# Nanobody substitutions at a helical site on a DUF2019 protein

An exposed phenylalanine, set among aliphatic and charged side chains, marks a helical site on the target, a DUF2019 domain-containing protein from Gammaproteobacteria. All structures and binding effects described here come from computation, not experiment.

Target sequence: MKKYDKVNEVNELHSKAMEIAQSAFVARIQGELDKVKQLSLKAYEYEREAAMRLLNDYDIEPTRSVLFRSAASLALNFEDYREAEKMIALGLLGNPPAEILEELTELFISNIPVQPTKSISISLSQHRCSPVFPLAAVSVG

Starting nanobody (VHH) sequence: EVQLVESGGRLVRTGGSLRLSCAASGRPLSDLDNGWFRQAPGKEREVVAAIRRREGFIWHADFVKGRFTISRDNAKNTVYLQMNSLKPEDTAVYYCAAWRLAPRSDELSYWGQGTQVTVSS

Residues are numbered sequentially along each chain, not by an antibody scheme. Each step alters the running best nanobody, initially the starting design, and is compared with it.

1. Arg54→Pro replaces a CDR2 arginine that forms a salt bridge with target Glu103 and lies against the like-charged target Arg69. The variant is expected to bind about as well and is not retained. The nanobody shifts, and Pro54 makes no stable contact. Losing the repulsion may offset losing the salt bridge.

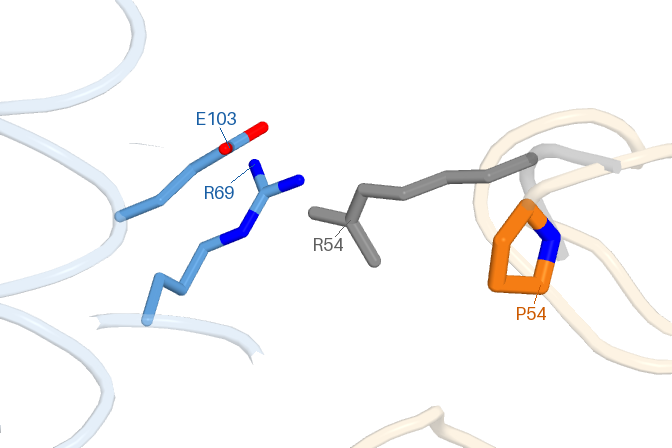
Arg54→Pro beside target Arg69 and Glu103, with the old side chain gray, the new one orange and target residues blue. The close-ups each come from a single predicted structure, whose polar contacts are dashed; a bond that most other predictions lack is treated as absent in the text.

2. Ala50→Trp/Arg54→Asn/Ala102→Tyr changes that arginine and two alanines. Ala50 in CDR2 rests on target Phe25, while Ala102 in CDR3 grazes target Arg28, Asn77 and Asn111. A much weaker binder is expected. No reliable binding mode emerges, although two added aromatic rings could plausibly crowd the interface.

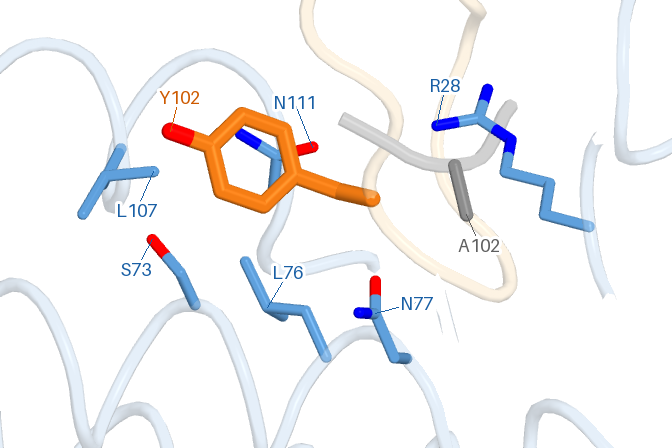
Ala102→Tyr, superimposed on the earlier pose, near target Arg28, Asn77 and Asn111.

3. Phe57→Gln exchanges a CDR2 ring lying against target Gln22 and Phe25 for an amide. This is expected to be a weaker binder. Its placement is uncertain, but the ring probably supplies packing that glutamine alone does not replace.

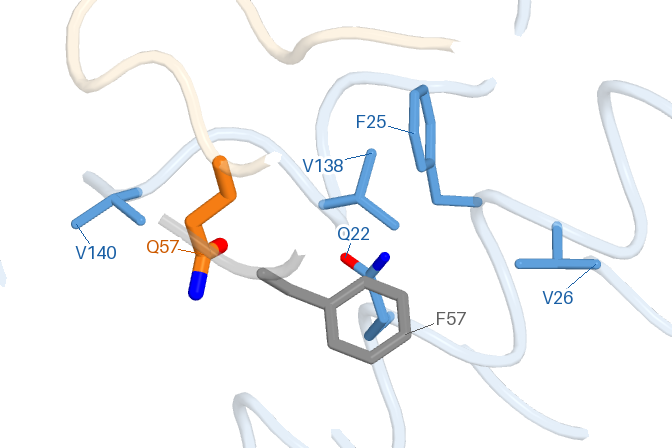
Phe57→Gln with target Gln22, Phe25 and Val26.

4. Trp59→Val/Ser109→Met alters the CDR2 tryptophan covering target Val26 and Ile29, and a CDR3 serine with no regular partner. Binding is expected to weaken, and the complex cannot be modelled with confidence. Loss of the broad indole surface is the likelier cause, though neither substitution is tested alone.

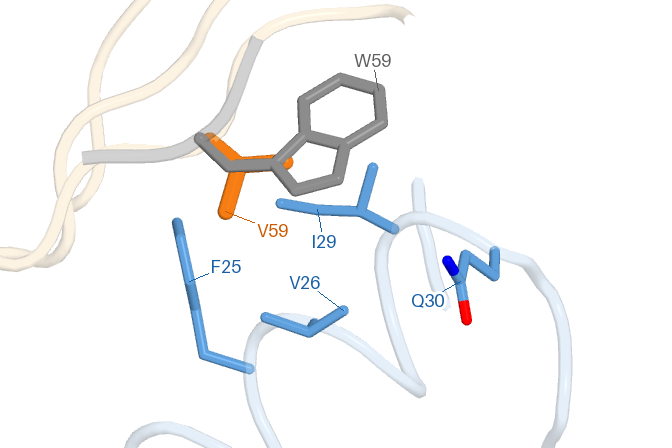
Trp59→Val, overlaid on the earlier pose, with target Phe25, Val26 and Ile29.

5. Ile51→Val/Phe57→His/Trp59→Thr changes both CDR2 aromatics over target Gln22, Phe25, Val26 and Ile29, plus an isoleucine that brushes Phe25. The result is expected to be a much weaker binder. Its contacts are unresolved, but smaller, more polar side chains would presumably cover this largely nonpolar patch poorly.

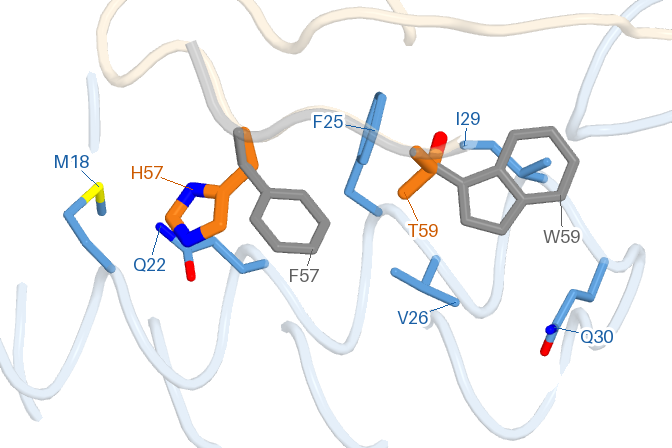
Phe57→His/Trp59→Thr, placed on the earlier pose, facing target Gln22, Phe25, Val26 and Ile29.

6. Arg27→Glu/Phe57→Leu reverses a CDR1 charge paired with target Glu106 and replaces the ring on target Gln22 and Phe25. The expectation is a weaker binder. With no dependable pose, repulsion between the glutamates and reduced packing both remain possible causes.

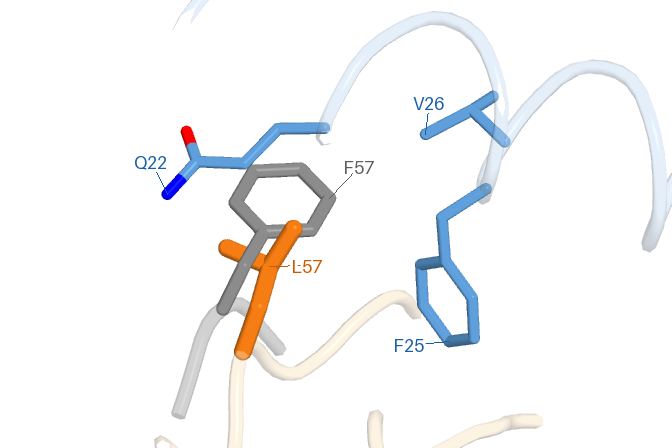
Phe57→Leu beside target Gln22, Phe25 and Val26.

7. Asp33→Thr/Ile51→Leu/Arg104→Trp spans all three CDRs. Asp33 touches target Phe25 and forms a salt bridge with target Arg28, Ile51 skims Phe25, and Arg104 leans on target Tyr81. Weaker binding is expected. The geometry is uncertain, so loss of the salt bridge is only a candidate explanation.

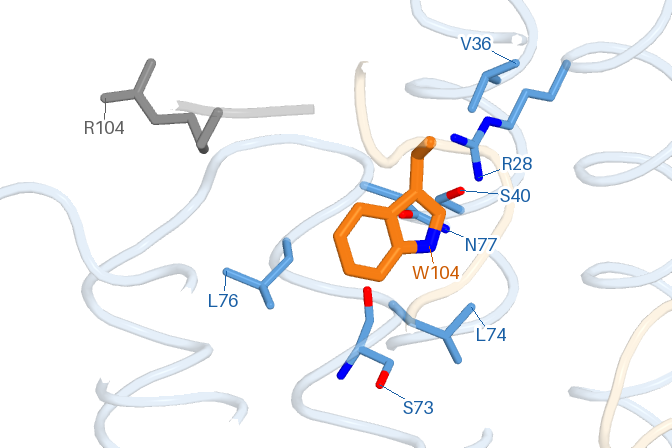
Arg104→Trp, superimposed on the earlier pose, near target Arg28, Leu76 and Asn77.

8. Ala50→Leu/Arg52→Leu/Arg104→Glu replaces two CDR2 residues touching target Phe25 and the CDR3 arginine on target Tyr81. This too is expected to be a weaker binder, leaving the starting design as the running best. No trustworthy pose shows why, though leucine may be too bulky at position 50.

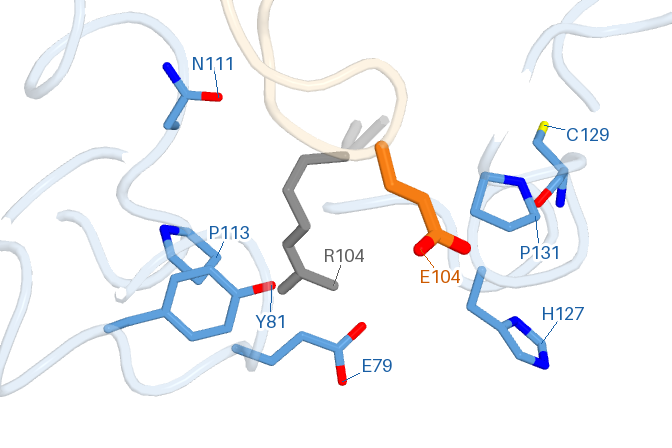
Arg104→Glu, overlaid on the earlier pose, near target Glu79, Tyr81 and Asn111.

9. Arg53→Thr shortens a CDR2 side chain in marginal contact with target Ser73. The variant is expected to be a stronger binder and becomes the running best. Thr53 has no lasting contact, but the nanobody shifts, bringing its Trp99 onto target Phe25 and its Pro103 onto target Leu76. The benefit therefore appears indirect.

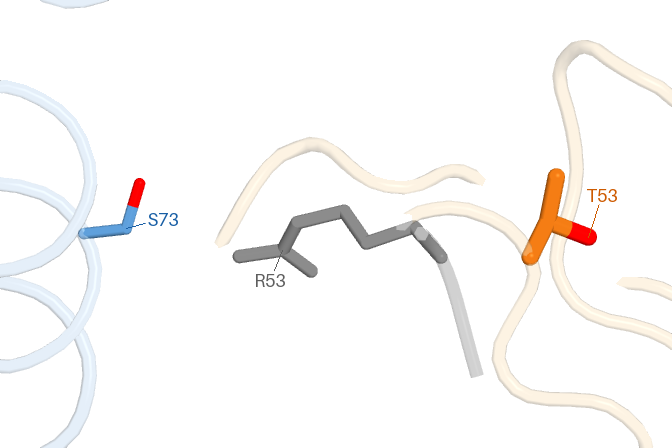
Arg53→Thr near target Ser73.

10. Glu55→Met/Pro103→His changes a CDR2 glutamate just reaching target Met18 and the CDR3 proline on target Leu76. It is expected to give a weaker binder. Met55 settles against Met18, and His103 meets target Leu76, Asn77 and Asn111. However, the pose moves, and nanobody Phe57 leaves target Phe25 and Val26 for Met18, which may outweigh the added contacts.

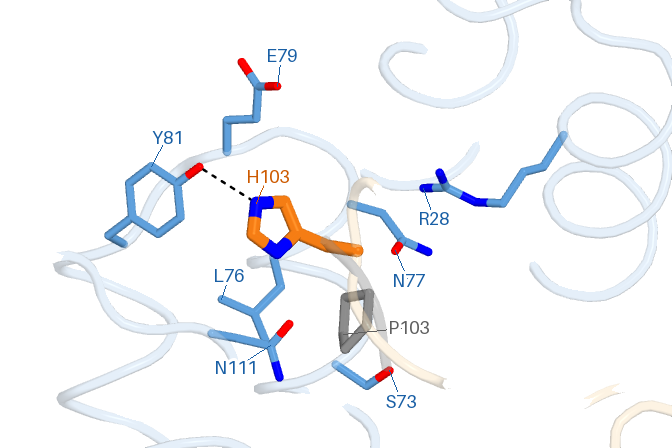
Pro103→His among target Leu76, Asn77 and Asn111.

11. Arg54→Lys/Arg104→Asn replaces the arginine at target Arg69 and Glu103, and another now resting on target Asn111. Expected binding is essentially unchanged, and the running best stands. In a shifted pose, Lys54 lacks the salt bridge yet stays near Arg69, while Asn104 makes only glancing contacts. Neither arginine seems essential.

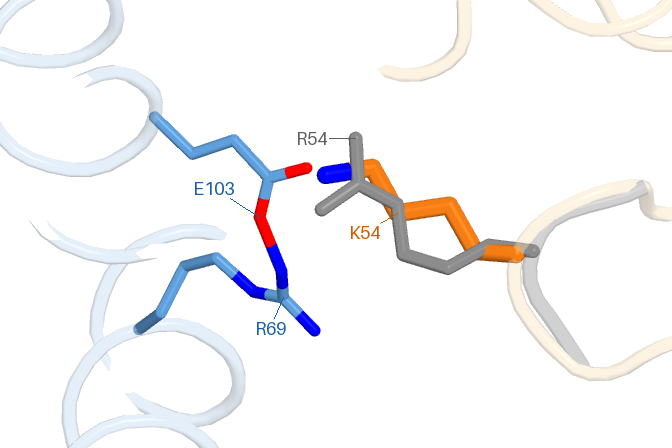
Arg54→Lys with target Arg69 and Glu103.

12. Arg100→Asp reverses the charge of a CDR3 residue with no consistent target contact. A comparable binder is expected, and the substitution is not kept. Asp100 only grazes target Arg28, apparently too lightly for the opposite charges to help.

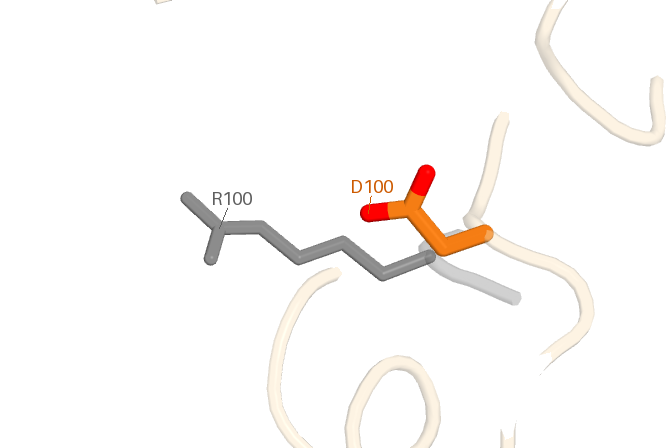
Arg100→Asp, with no target residue near enough to be drawn.

13. Asp33→Tyr/Arg52→Phe/Arg104→Lys alters two neighbours of target Phe25, of which Arg52 also hydrogen-bonds to the backbone of target Ala21, and the arginine on target Asn111. Binding is expected to be far weaker. No reliable complex is obtained, but two new rings around Phe25 may overfill the space while removing polar interactions.

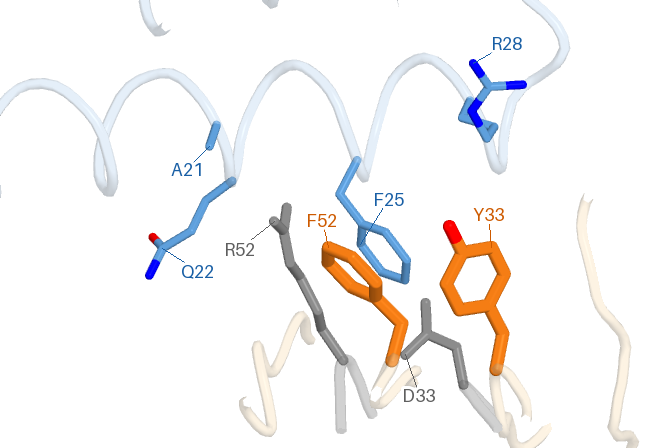
Asp33→Tyr/Arg52→Phe around target Ala21, Phe25 and Arg28.

14. Asp31→His/Arg54→Phe changes a CDR1 aspartate without a stable partner and the arginine at target Arg69 and Glu103. The pair is expected to make a stronger binder and is carried forward. His31 lies against target Glu103 and Glu106, and Phe54 against target Arg69, Glu103 and Leu107. As the pose shifts, nanobody Ala50 reaches target Ile29, and nanobody Arg52 and Glu55 hydrogen-bond to target Asn77 and Ser70, respectively, although some packing on target Val26 and Leu76 is lost. Each substitution puts a ring near target charges that would repel the old residue, so either could be responsible.

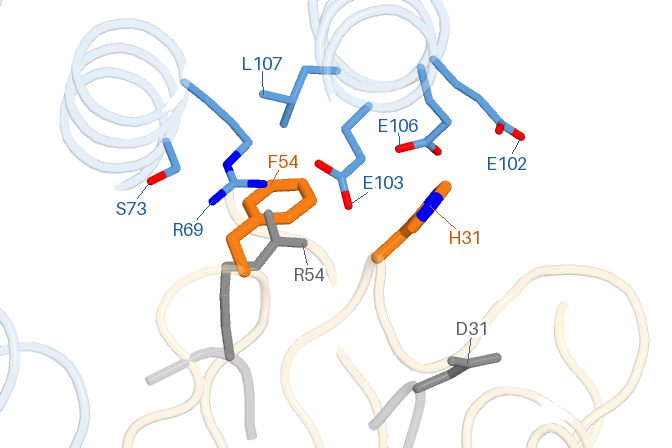
Asp31→His/Arg54→Phe with target Arg69, Glu103, Glu106 and Leu107.

15. Phe57→Asp/Pro103→Ile replaces the ring now covering target Met18, Ala21, Gln22 and Phe25, and the proline now on target Arg28, Asn77 and Glu79. The variant is expected to bind similarly and is not adopted. Asp57 scarcely reaches the target, whereas Ile103 contacts target Leu33, Val36 and Asn77. Nanobody Glu55 gains a salt bridge with target Arg69, while hydrogen bonds to target Ser70 and Asn77 disappear. Given step 3, the new contacts may be compensating for the missing ring.

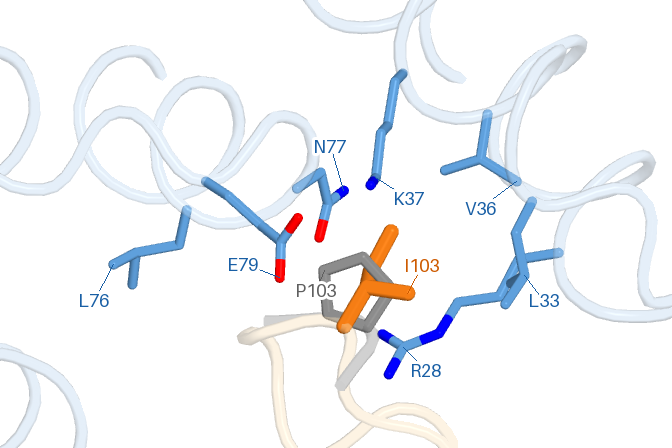
Pro103→Ile near target Leu33, Val36 and Asn77.

16. Arg52→Ser/Thr53→Arg/Leu101→Tyr alters CDR2 and CDR3. Arg52 touches target Phe25 and hydrogen-bonds to target Ser73 and Asn77, while Thr53 has no regular partner. Leu101 rests on target Ser73 and Leu76, its backbone hydrogen-bonded to target Arg28 and Asn77. A stronger binder is expected, and it becomes the running best. Ser52 still meets Phe25, but Arg53 approaches the like-charged Arg28, Tyr101 touches the target only lightly, and other CDR3 contacts are lost. The contacts do not explain this gain.

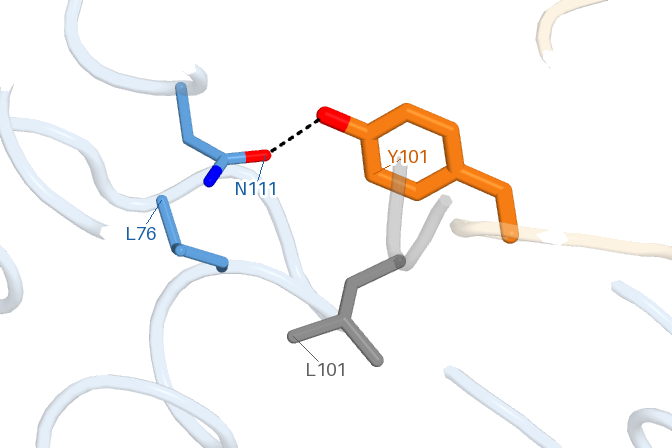
Leu101→Tyr near target Leu76 and Asn111, with the old binder superimposed on the new pose.

17. Phe57→Ile/Arg100→Gly replaces the ring on target Met18, Ala21, Gln22 and Phe25, and an arginine now hydrogen-bonded to the backbone of target Ser110. The variant is expected to be a weaker binder. Ile57 loses Met18, and Gly100 instead makes a backbone hydrogen bond to target Arg28. Nanobody Phe54 moves from target Arg69, Glu103 and Leu107 to Ser70 and Leu74. Disturbed CDR2 packing or a more flexible CDR3 could account for the decline.

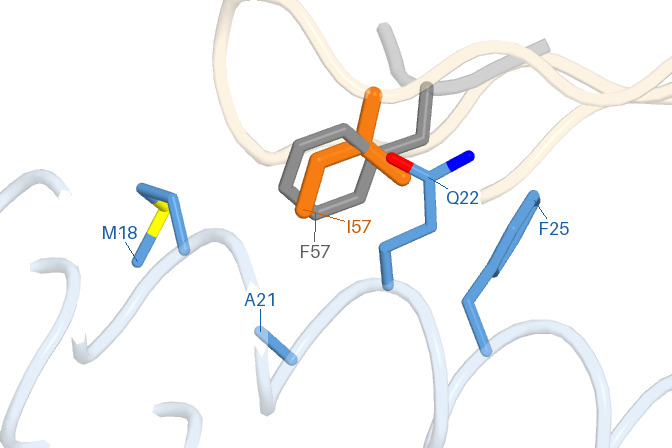
Phe57→Ile with target Met18, Ala21, Gln22 and Phe25.

The overall best is the design from step 16, which is expected to be a much stronger binder than the start and has a confidently predicted interface. It carries Asp31→His/Arg52→Ser/Arg54→Phe/Leu101→Tyr, position 53 having returned to arginine.

Final nanobody sequence: EVQLVESGGRLVRTGGSLRLSCAASGRPLSHLDNGWFRQAPGKEREVVAAISRFEGFIWHADFVKGRFTISRDNAKNTVYLQMNSLKPEDTAVYYCAAWRYAPRSDELSYWGQGTQVTVSS

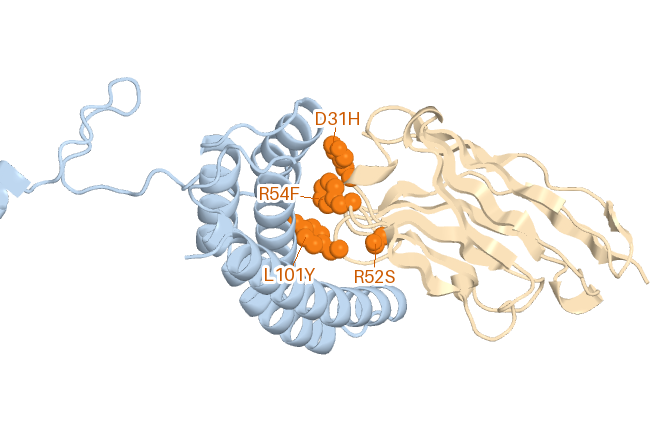
The final complex, with the target pale blue, the nanobody pale orange and side chains that differ from the start as orange spheres.

The predictions favor a binder that covers target Phe25 and its helical neighbours from Met18 to Ile29. Aromatic side chains at nanobody positions 57 and 59 provide much of this cover, supported by nonpolar Val47 and small residues at 50 and 52. Around this core, nanobody Asp33 pairs with target Arg28, nanobody Arg27 pairs with target Glu106, and nanobody Glu55 and Arg100 supply hydrogen bonds. Rings at 31 and 54 are favored as a pair near target Glu103, and Ser52, Arg53 and Tyr101 are supported only as a set.

The predictions disfavor removing the ring at 57 without compensating contacts. On evidence from combined substitutions only, they also argue against shrinking Trp59, enlarging Ala50, adding rings at both 33 and 52, and giving up the charges of Arg27 or Asp33.